# Designing a nanobody against a HicB family antitoxin

The surface this nanobody covers on its target, a bacterial type II toxin-antitoxin HicB family antitoxin, combines a run of acidic residues, an exposed β-strand and the neighbouring face of a helix.

Target sequence: MLEPDRYTYHVKWSEEDEEYVALCAKFPSLSWLDESPEVALHGIRRLVADVVADLEANDEVIPKPIAVR

Starting nanobody: QVQLVESGGGLVQAGGSLRLSCAASGSTGNFYRMGWYRQAPGKERELVAAIRDDGRIKYADSVKGRFTISRDNAKNTVYLQMNSLKPEDTAVYYCNFRQRVWERLSFTYEYYWGKGTPVTVSS

A model of the two together, with the target as the first chain:
Amino acid sequence: MLEPDRYTYHVKWSEEDEEYVALCAKFPSLSWLDESPEVALHGIRRLVADVVADLEANDEVIPKPIAVR
Amino acid sequence: QVQLVESGGGLVQAGGSLRLSCAASGSTGNFYRMGWYRQAPGKERELVAAIRDDGRIKYADSVKGRFTISRDNAKNTVYLQMNSLKPEDTAVYYCNFRQRVWERLSFTYEYYWGKGTPVTVSS
Repeated sequence: MLEPDRYTYHVKWSEEDEEYVALCAKFPSLSWLDESPEVALHGIRRLVADVVADLEANDEVIPKPIAVR
Repeated sequence: QVQLVESGGGLVQAGGSLRLSCAASGSTGNFYRMGWYRQAPGKERELVAAIRDDGRIKYADSVKGRFTISRDNAKNTVYLQMNSLKPEDTAVYYCNFRQRVWERLSFTYEYYWGKGTPVTVSS
């Protein structure tokens, strides 16, 4: 079972967006913006979970977290 | 193509009130953040107020207690009720809408700006 907590996430302040940007290393085209860094992190985790579910439903390759074989 | 139309600006005496409106047309999605910015001559554009789809609201310190932001999601419209206006509130007010665009494996953000509505507060 792949869980969103096993991916590597980064949260940083974006001066241009005036919000925190949460990113996931294995899904570089995904991001979540929020004024709260905690909400941004929760948002990117949920977005990654939705993308993983879509990939699985279509029998496509799912990027692996570092610790998963 | 999304277009934003502001209304409600004008000339008002100090201490008076104005209500700004901004409506989006051509939208096929939901806006997660709607807001108002203002720019006075010779100054940088500054955030006045923002309201998110989850109900969170942010105000600039200079307007807290005097301005109220609200939104009507059915009409894709944001409002700014401006009470107890001061000459310092004189500026062009711009609405700004932010939208998330999910294209299956990529997730991007679209920012839309109105053309601006002038507000002048005379003393």

Numbering is sequential along each chain, not by an antibody scheme. All structures and binding outcomes here are model predictions, not measurements.

The target's acidic run spans E16 to E19, the strand carries W32, L33 and D34, and the helix presents L47, D54 and L55. The binder starts with CDR3 lying along the strand and reaching the helix, while arginines from CDR1 and CDR2 meet E19 and D34. Each step mutates the baseline, the best design so far, and is compared with it.

## Step 1: R100L and Y109L

With R100L and Y109L in CDR3, predicted affinity falls sharply. In the baseline, R100 rests against target W32, while Y109 covers L33 and hydrogen-bonds to the backbone of S31 and L33. Leucine has no polar group to offer the strand, which may matter, but the variant cannot be placed reliably.

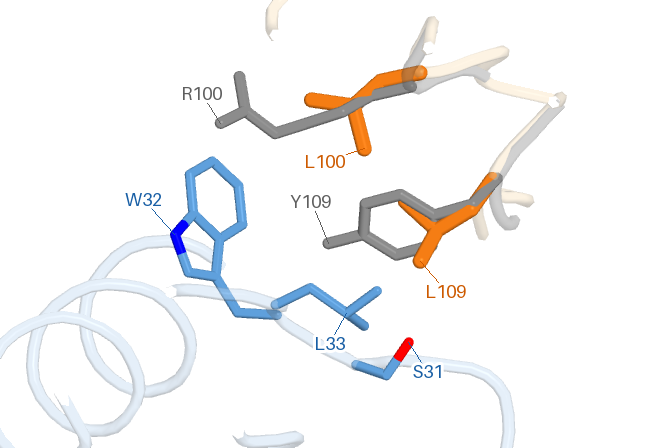
Binder Y109L and R100L, overlaid on the earlier pose near target S31, W32 and L33, with old side chains gray, new ones orange and target residues blue. Dashes in these pictures mark polar contacts in a single prediction; the discussion ignores those that don't recur across predictions.

## Step 2: R100K, R104Y and Y111L

R100K, R104Y and Y111L bring a large predicted loss. Tyrosine cannot keep R104's salt bridges to target D54 and E60, nor leucine Y111's hydrogen bond to D17. With no dependable pose, these remain only plausible causes.

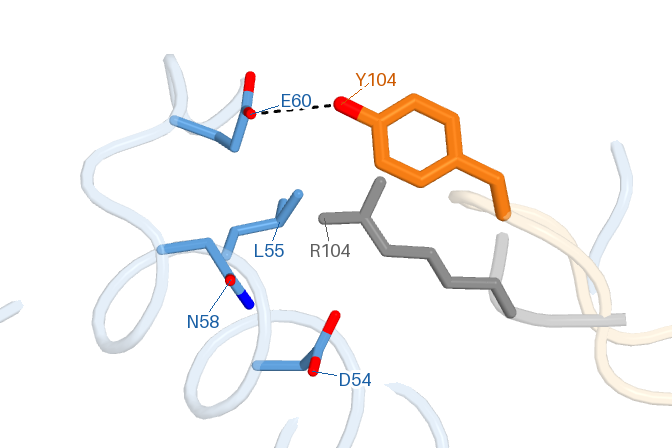
Binder R104Y near target D54, L55, N58 and E60.

## Step 3: E103D and S106L

The modelled interface improves with E103D and S106L, and both enter the baseline. The contacts do not explain why. Neither new CDR3 side chain holds a steady contact, and binder F107 even loses its backbone hydrogen bond to target S29 and its packing against L30.

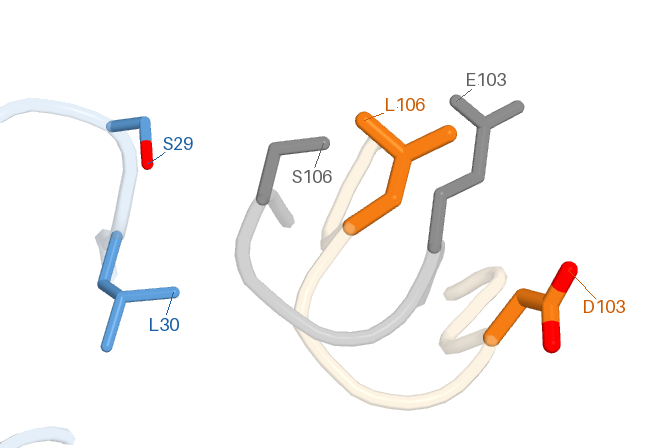
Binder S106L and E103D with target S29 and L30.

## Step 4: R56D and Y109N

The variant carrying R56D and Y109N is predicted to bind far more weakly. R56 in CDR2 pairs with target D34, so aspartate would turn attraction into repulsion, while asparagine removes the ring covering L33. Either could be responsible, as no convincing complex emerges.

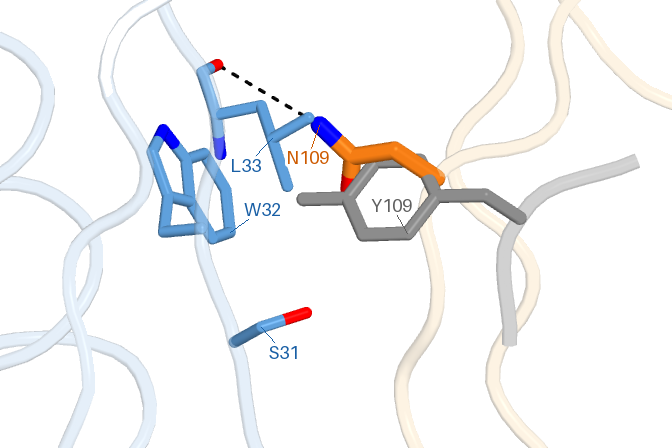
Binder Y109N beside target S31, W32 and L33.

## Step 5: Y32D and Y111R

Y32D in CDR1 and Y111R in CDR3 give a large predicted gain, and both are carried forward. Where Y111 hydrogen-bonded to target D17, arginine lies against E16 and forms salt bridges with both E16 and D17. Binder R33 and framework Y37 also gain backbone hydrogen bonds in this acidic loop, although R98 loses one and CDR3 gives up some packing on W32 and L47.

Charge complementarity is the likely explanation. Binder D32 makes no steady contact, but an indirect contribution cannot be excluded.

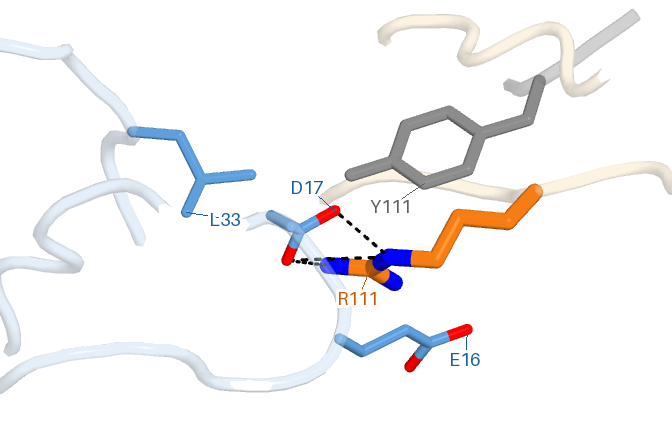
Binder Y111R with target E16, D17 and L33.

## Step 6: R33I and Y109H

After R33I and Y109H, the modelled interface deteriorates markedly. Isoleucine only grazes target E19, giving up R33's salt bridge there and its hold on D17. Histidine still sits against target W32 and L33 but misses the backbone hydrogen bond. Binder R111 also lets go of E16, suggesting that the contacts around the acidic loop support one another.

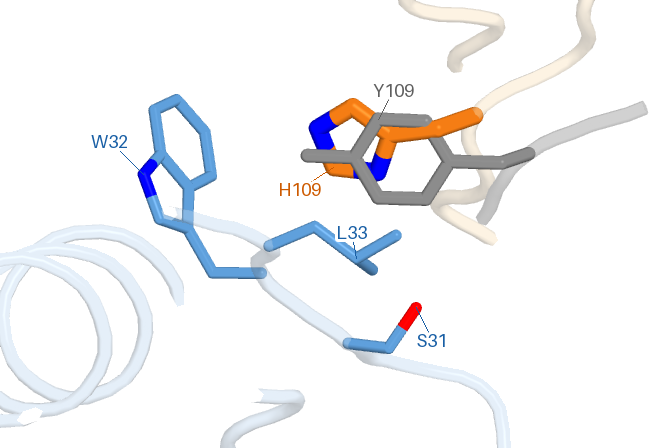
Binder Y109H beside target S31, W32 and L33.

## Step 7: F107Y and T108N

Predicted binding is reduced by F107Y and T108N. In the current baseline, F107 pairs backbone to backbone with target S29 and S31 and leans on W32 and L47. Tyrosine keeps all of this, and N108 adds a hydrogen bond to S31, so the contacts leave the loss unexplained. A hydroxyl may be unwelcome in so hydrophobic a spot.

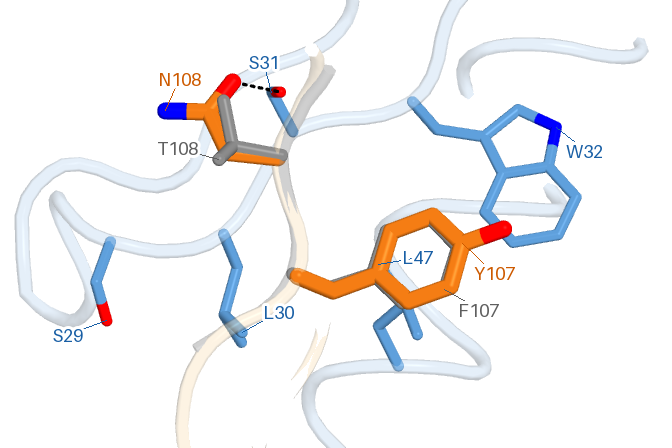
Binder F107Y and T108N with target S29 to W32 and L47.

## Step 8: R98K, L106P and Y109H

Combining R98K, L106P and Y109H lowers predicted affinity steeply, leaving no trustworthy pose. R98 now bridges target D17 and E19, which lysine may span less well despite its charge. Proline could distort the backbone beside target S29, and histidine again replaces the tyrosine on the strand.

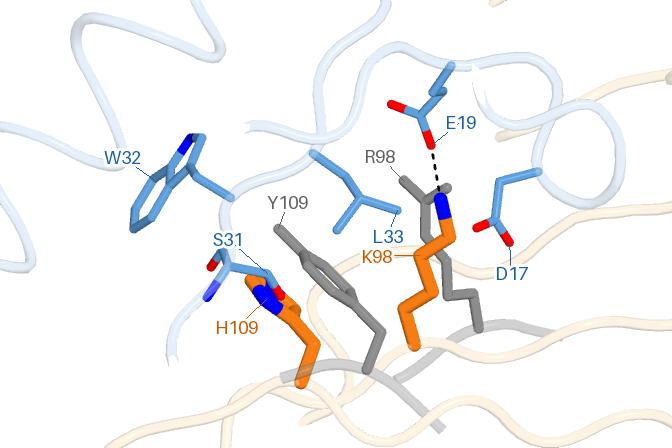
Binder R98K and Y109H with target D17, E19, S31, W32 and L33.

## Step 9: Y109W and R111Y

Y109W with R111Y produces a large predicted loss. Tryptophan still covers target W32 and L33, but hydrogen-bonds to S31 instead of L33, and binder F107 loses its backbone bond to S31. Tyrosine at 111 retains a hydrogen bond to D17 without the salt bridges. This fits a need for positive charge there, though the bulkier ring at 109 may share the blame.

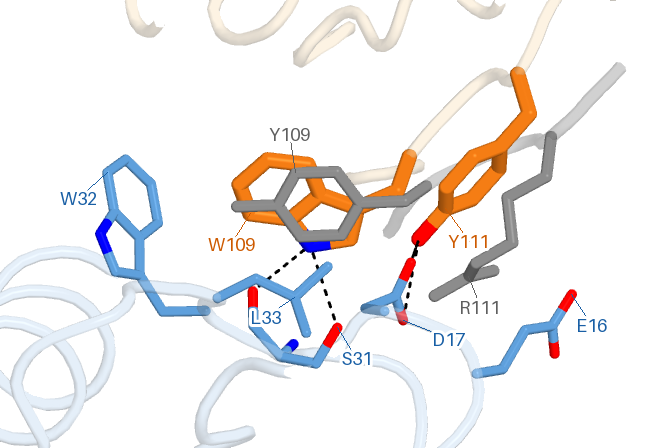
Binder Y109W and R111Y with target E16, D17, S31, W32 and L33.

## Step 10: R56N and R111E

With R56N and R111E, the design is predicted to bind much more weakly. Asparagine gives up the salt bridge to target D34, and glutamate puts negative charge next to D17. Binder R98 loses its bridge to D17 as well. Both mutations work against the electrostatic match to this acidic surface.

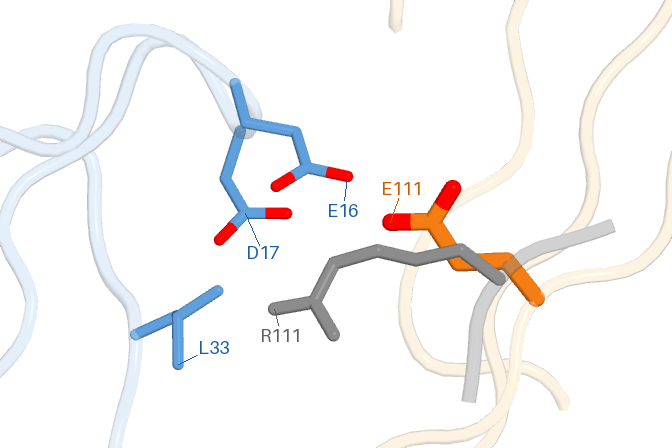
Binder R111E near target E16, D17 and L33.

## Step 11: N30D, L106S and T108D

Predicted affinity rises with N30D, L106S and T108D, which form the new baseline. Where T108 only skimmed the target, aspartate hydrogen-bonds to S31. Restoring serine at 106 gives up packing against S29, while binder L105 gains a backbone hydrogen bond to that residue. Binder position 30 stays out of steady contact. A better polar fit along the strand is plausible, but no single mutation can be credited.

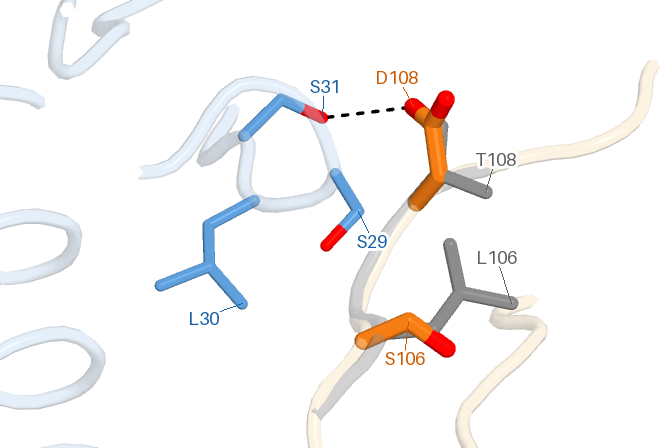
Binder T108D and L106S with target S29, L30 and S31.

## Step 12: F107T and D108E

F107T and D108E make the modelled interface deteriorate severely. Threonine preserves the backbone pairing and touches target L47, but no longer reaches W32. The longer glutamate loses the hydrogen bond to S31, and binder L105's bond to S29 goes too. Backbone pairing alone appears insufficient here.

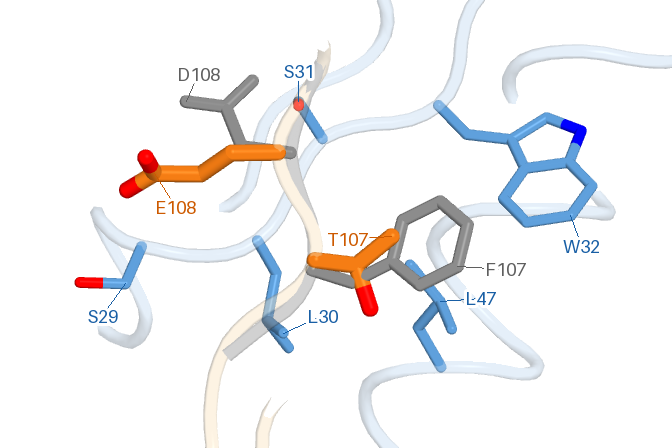
Binder F107T and D108E with target S29 to W32 and L47.

## Step 13: R104D, F107M and D108E

Predicted binding is reduced with R104D, F107M and D108E. Aspartate at 104 abandons target D54 and E60, and E108 again misses S31's hydrogen bond. Methionine, however, keeps phenylalanine's contacts with W32 and L47. The loss is milder than in step 12, hinting that hydrophobic bulk at 107 matters.

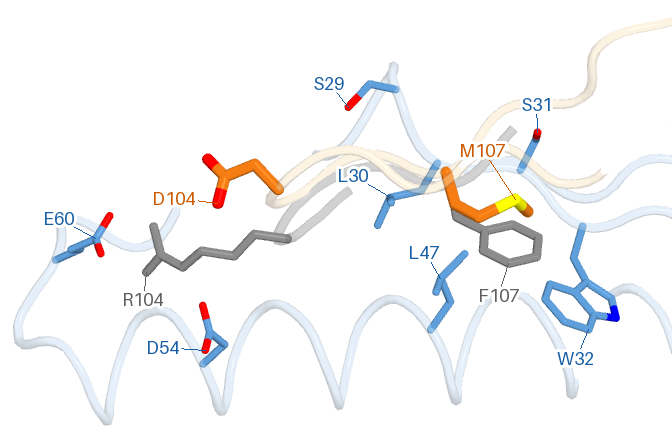
Binder F107M and R104D with target S29 to W32, L47, D54 and E60.

## Step 14: R52L, R98P and D108L

For R52L, R98P and D108L, predicted affinity drops heavily. The original side chains engage target E19 and D34 (R52), D17 and E19 (R98), and S31 (D108). Nonpolar replacements cannot supply those polar bonds, and proline may also disturb the base of CDR3, but the pose is too uncertain to tell.

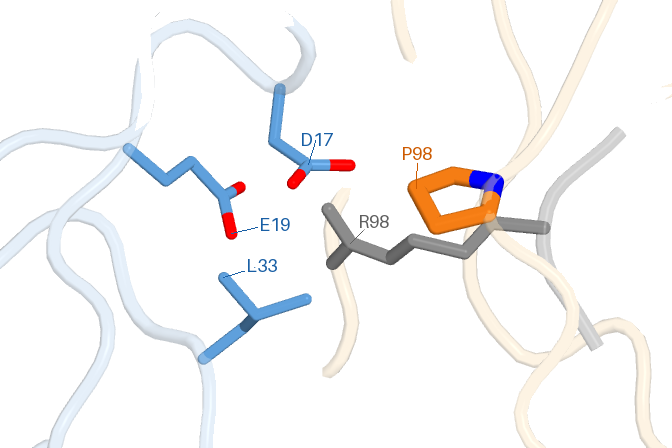
Binder R98P, overlaid on the earlier pose near target D17, E19 and L33.

## Step 15: R104Y and D108L

R104Y and D108L lead to a large predicted loss. Tyrosine offers a hydrogen bond to target E60 in place of salt bridges to D54 and E60. Leucine settles against S29 instead of bonding to S31, and binder L105 again loses its bond to S29. The new contacts apparently do not repay the lost ones.

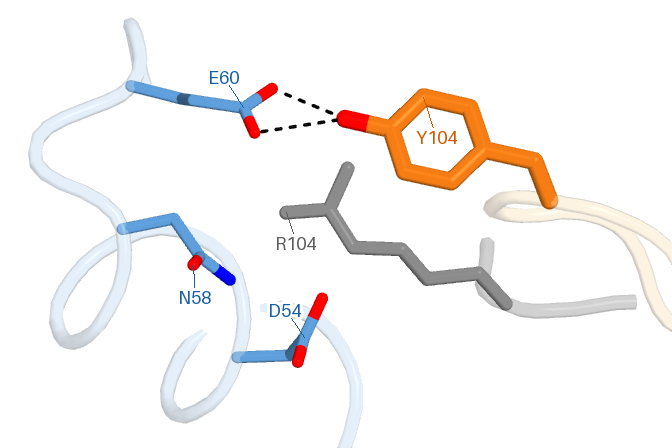
Binder R104Y with target D54, N58 and E60.

## Step 16: R33N, K58R and S106T

With R33N, K58R and S106T, predicted affinity falls. Binder R58 gains hydrogen bonds to the backbone of target D17 and E18, and T106 meets S29. However, N33 loses arginine's hold on D17 and E19, and binder R52 releases D34. Those losses probably outweigh the additions.

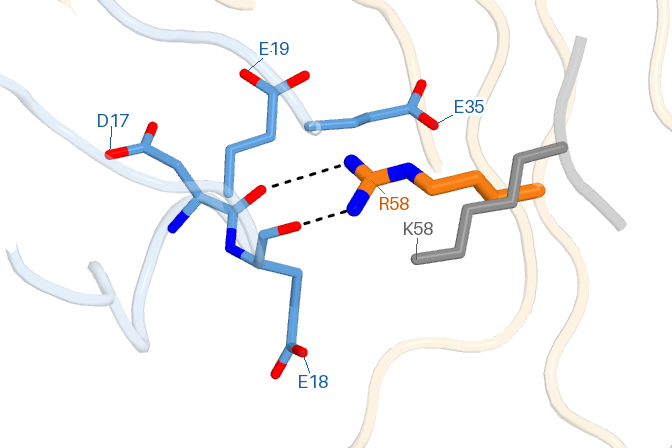
Binder K58R with target D17, E18, E19 and E35.

## What this target wants from a binder

The best design comes from step 11 and carries N30D, Y32D, E103D, T108D and Y111R. Its interface is confidently modelled, and it is predicted to bind far more tightly than the start.

Final nanobody: QVQLVESGGGLVQAGGSLRLSCAASGSTGDFDRMGWYRQAPGKERELVAAIRDDGRIKYADSVKGRFTISRDNAKNTVYLQMNSLKPEDTAVYYCNFRQRVWDRLSFDYERYWGKGTPVTVSS

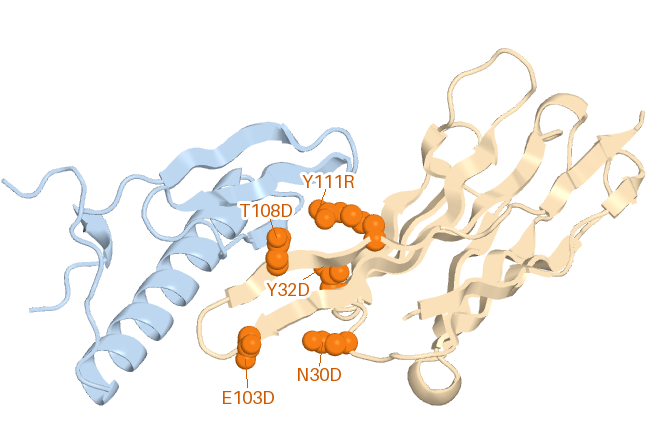
The final complex, with the target pale blue, the binder pale orange and side chains that differ from the start as orange spheres.

Since mutations always came in groups, preferences at single positions are inferences. The predictions favor arginines facing the target's carboxylates: binder R33, R98 and R111 at the E16 to E19 run, R52 between E19 and D34, R56 at D34, and R104 at D54 and E60.

Along the strand, they favor backbone pairing from CDR3, with phenylalanine at 107 against target W32 and L47, a short aspartate at 108 for S31, and tyrosine at 109 to both cover L33 and bond to its backbone. Binder L105 adds hydrophobic contact with target L55.

They disfavor neutralizing or reversing those arginines, shrinking 107, putting glutamate or leucine at 108, and replacing Y109, which was followed by a large predicted loss every time.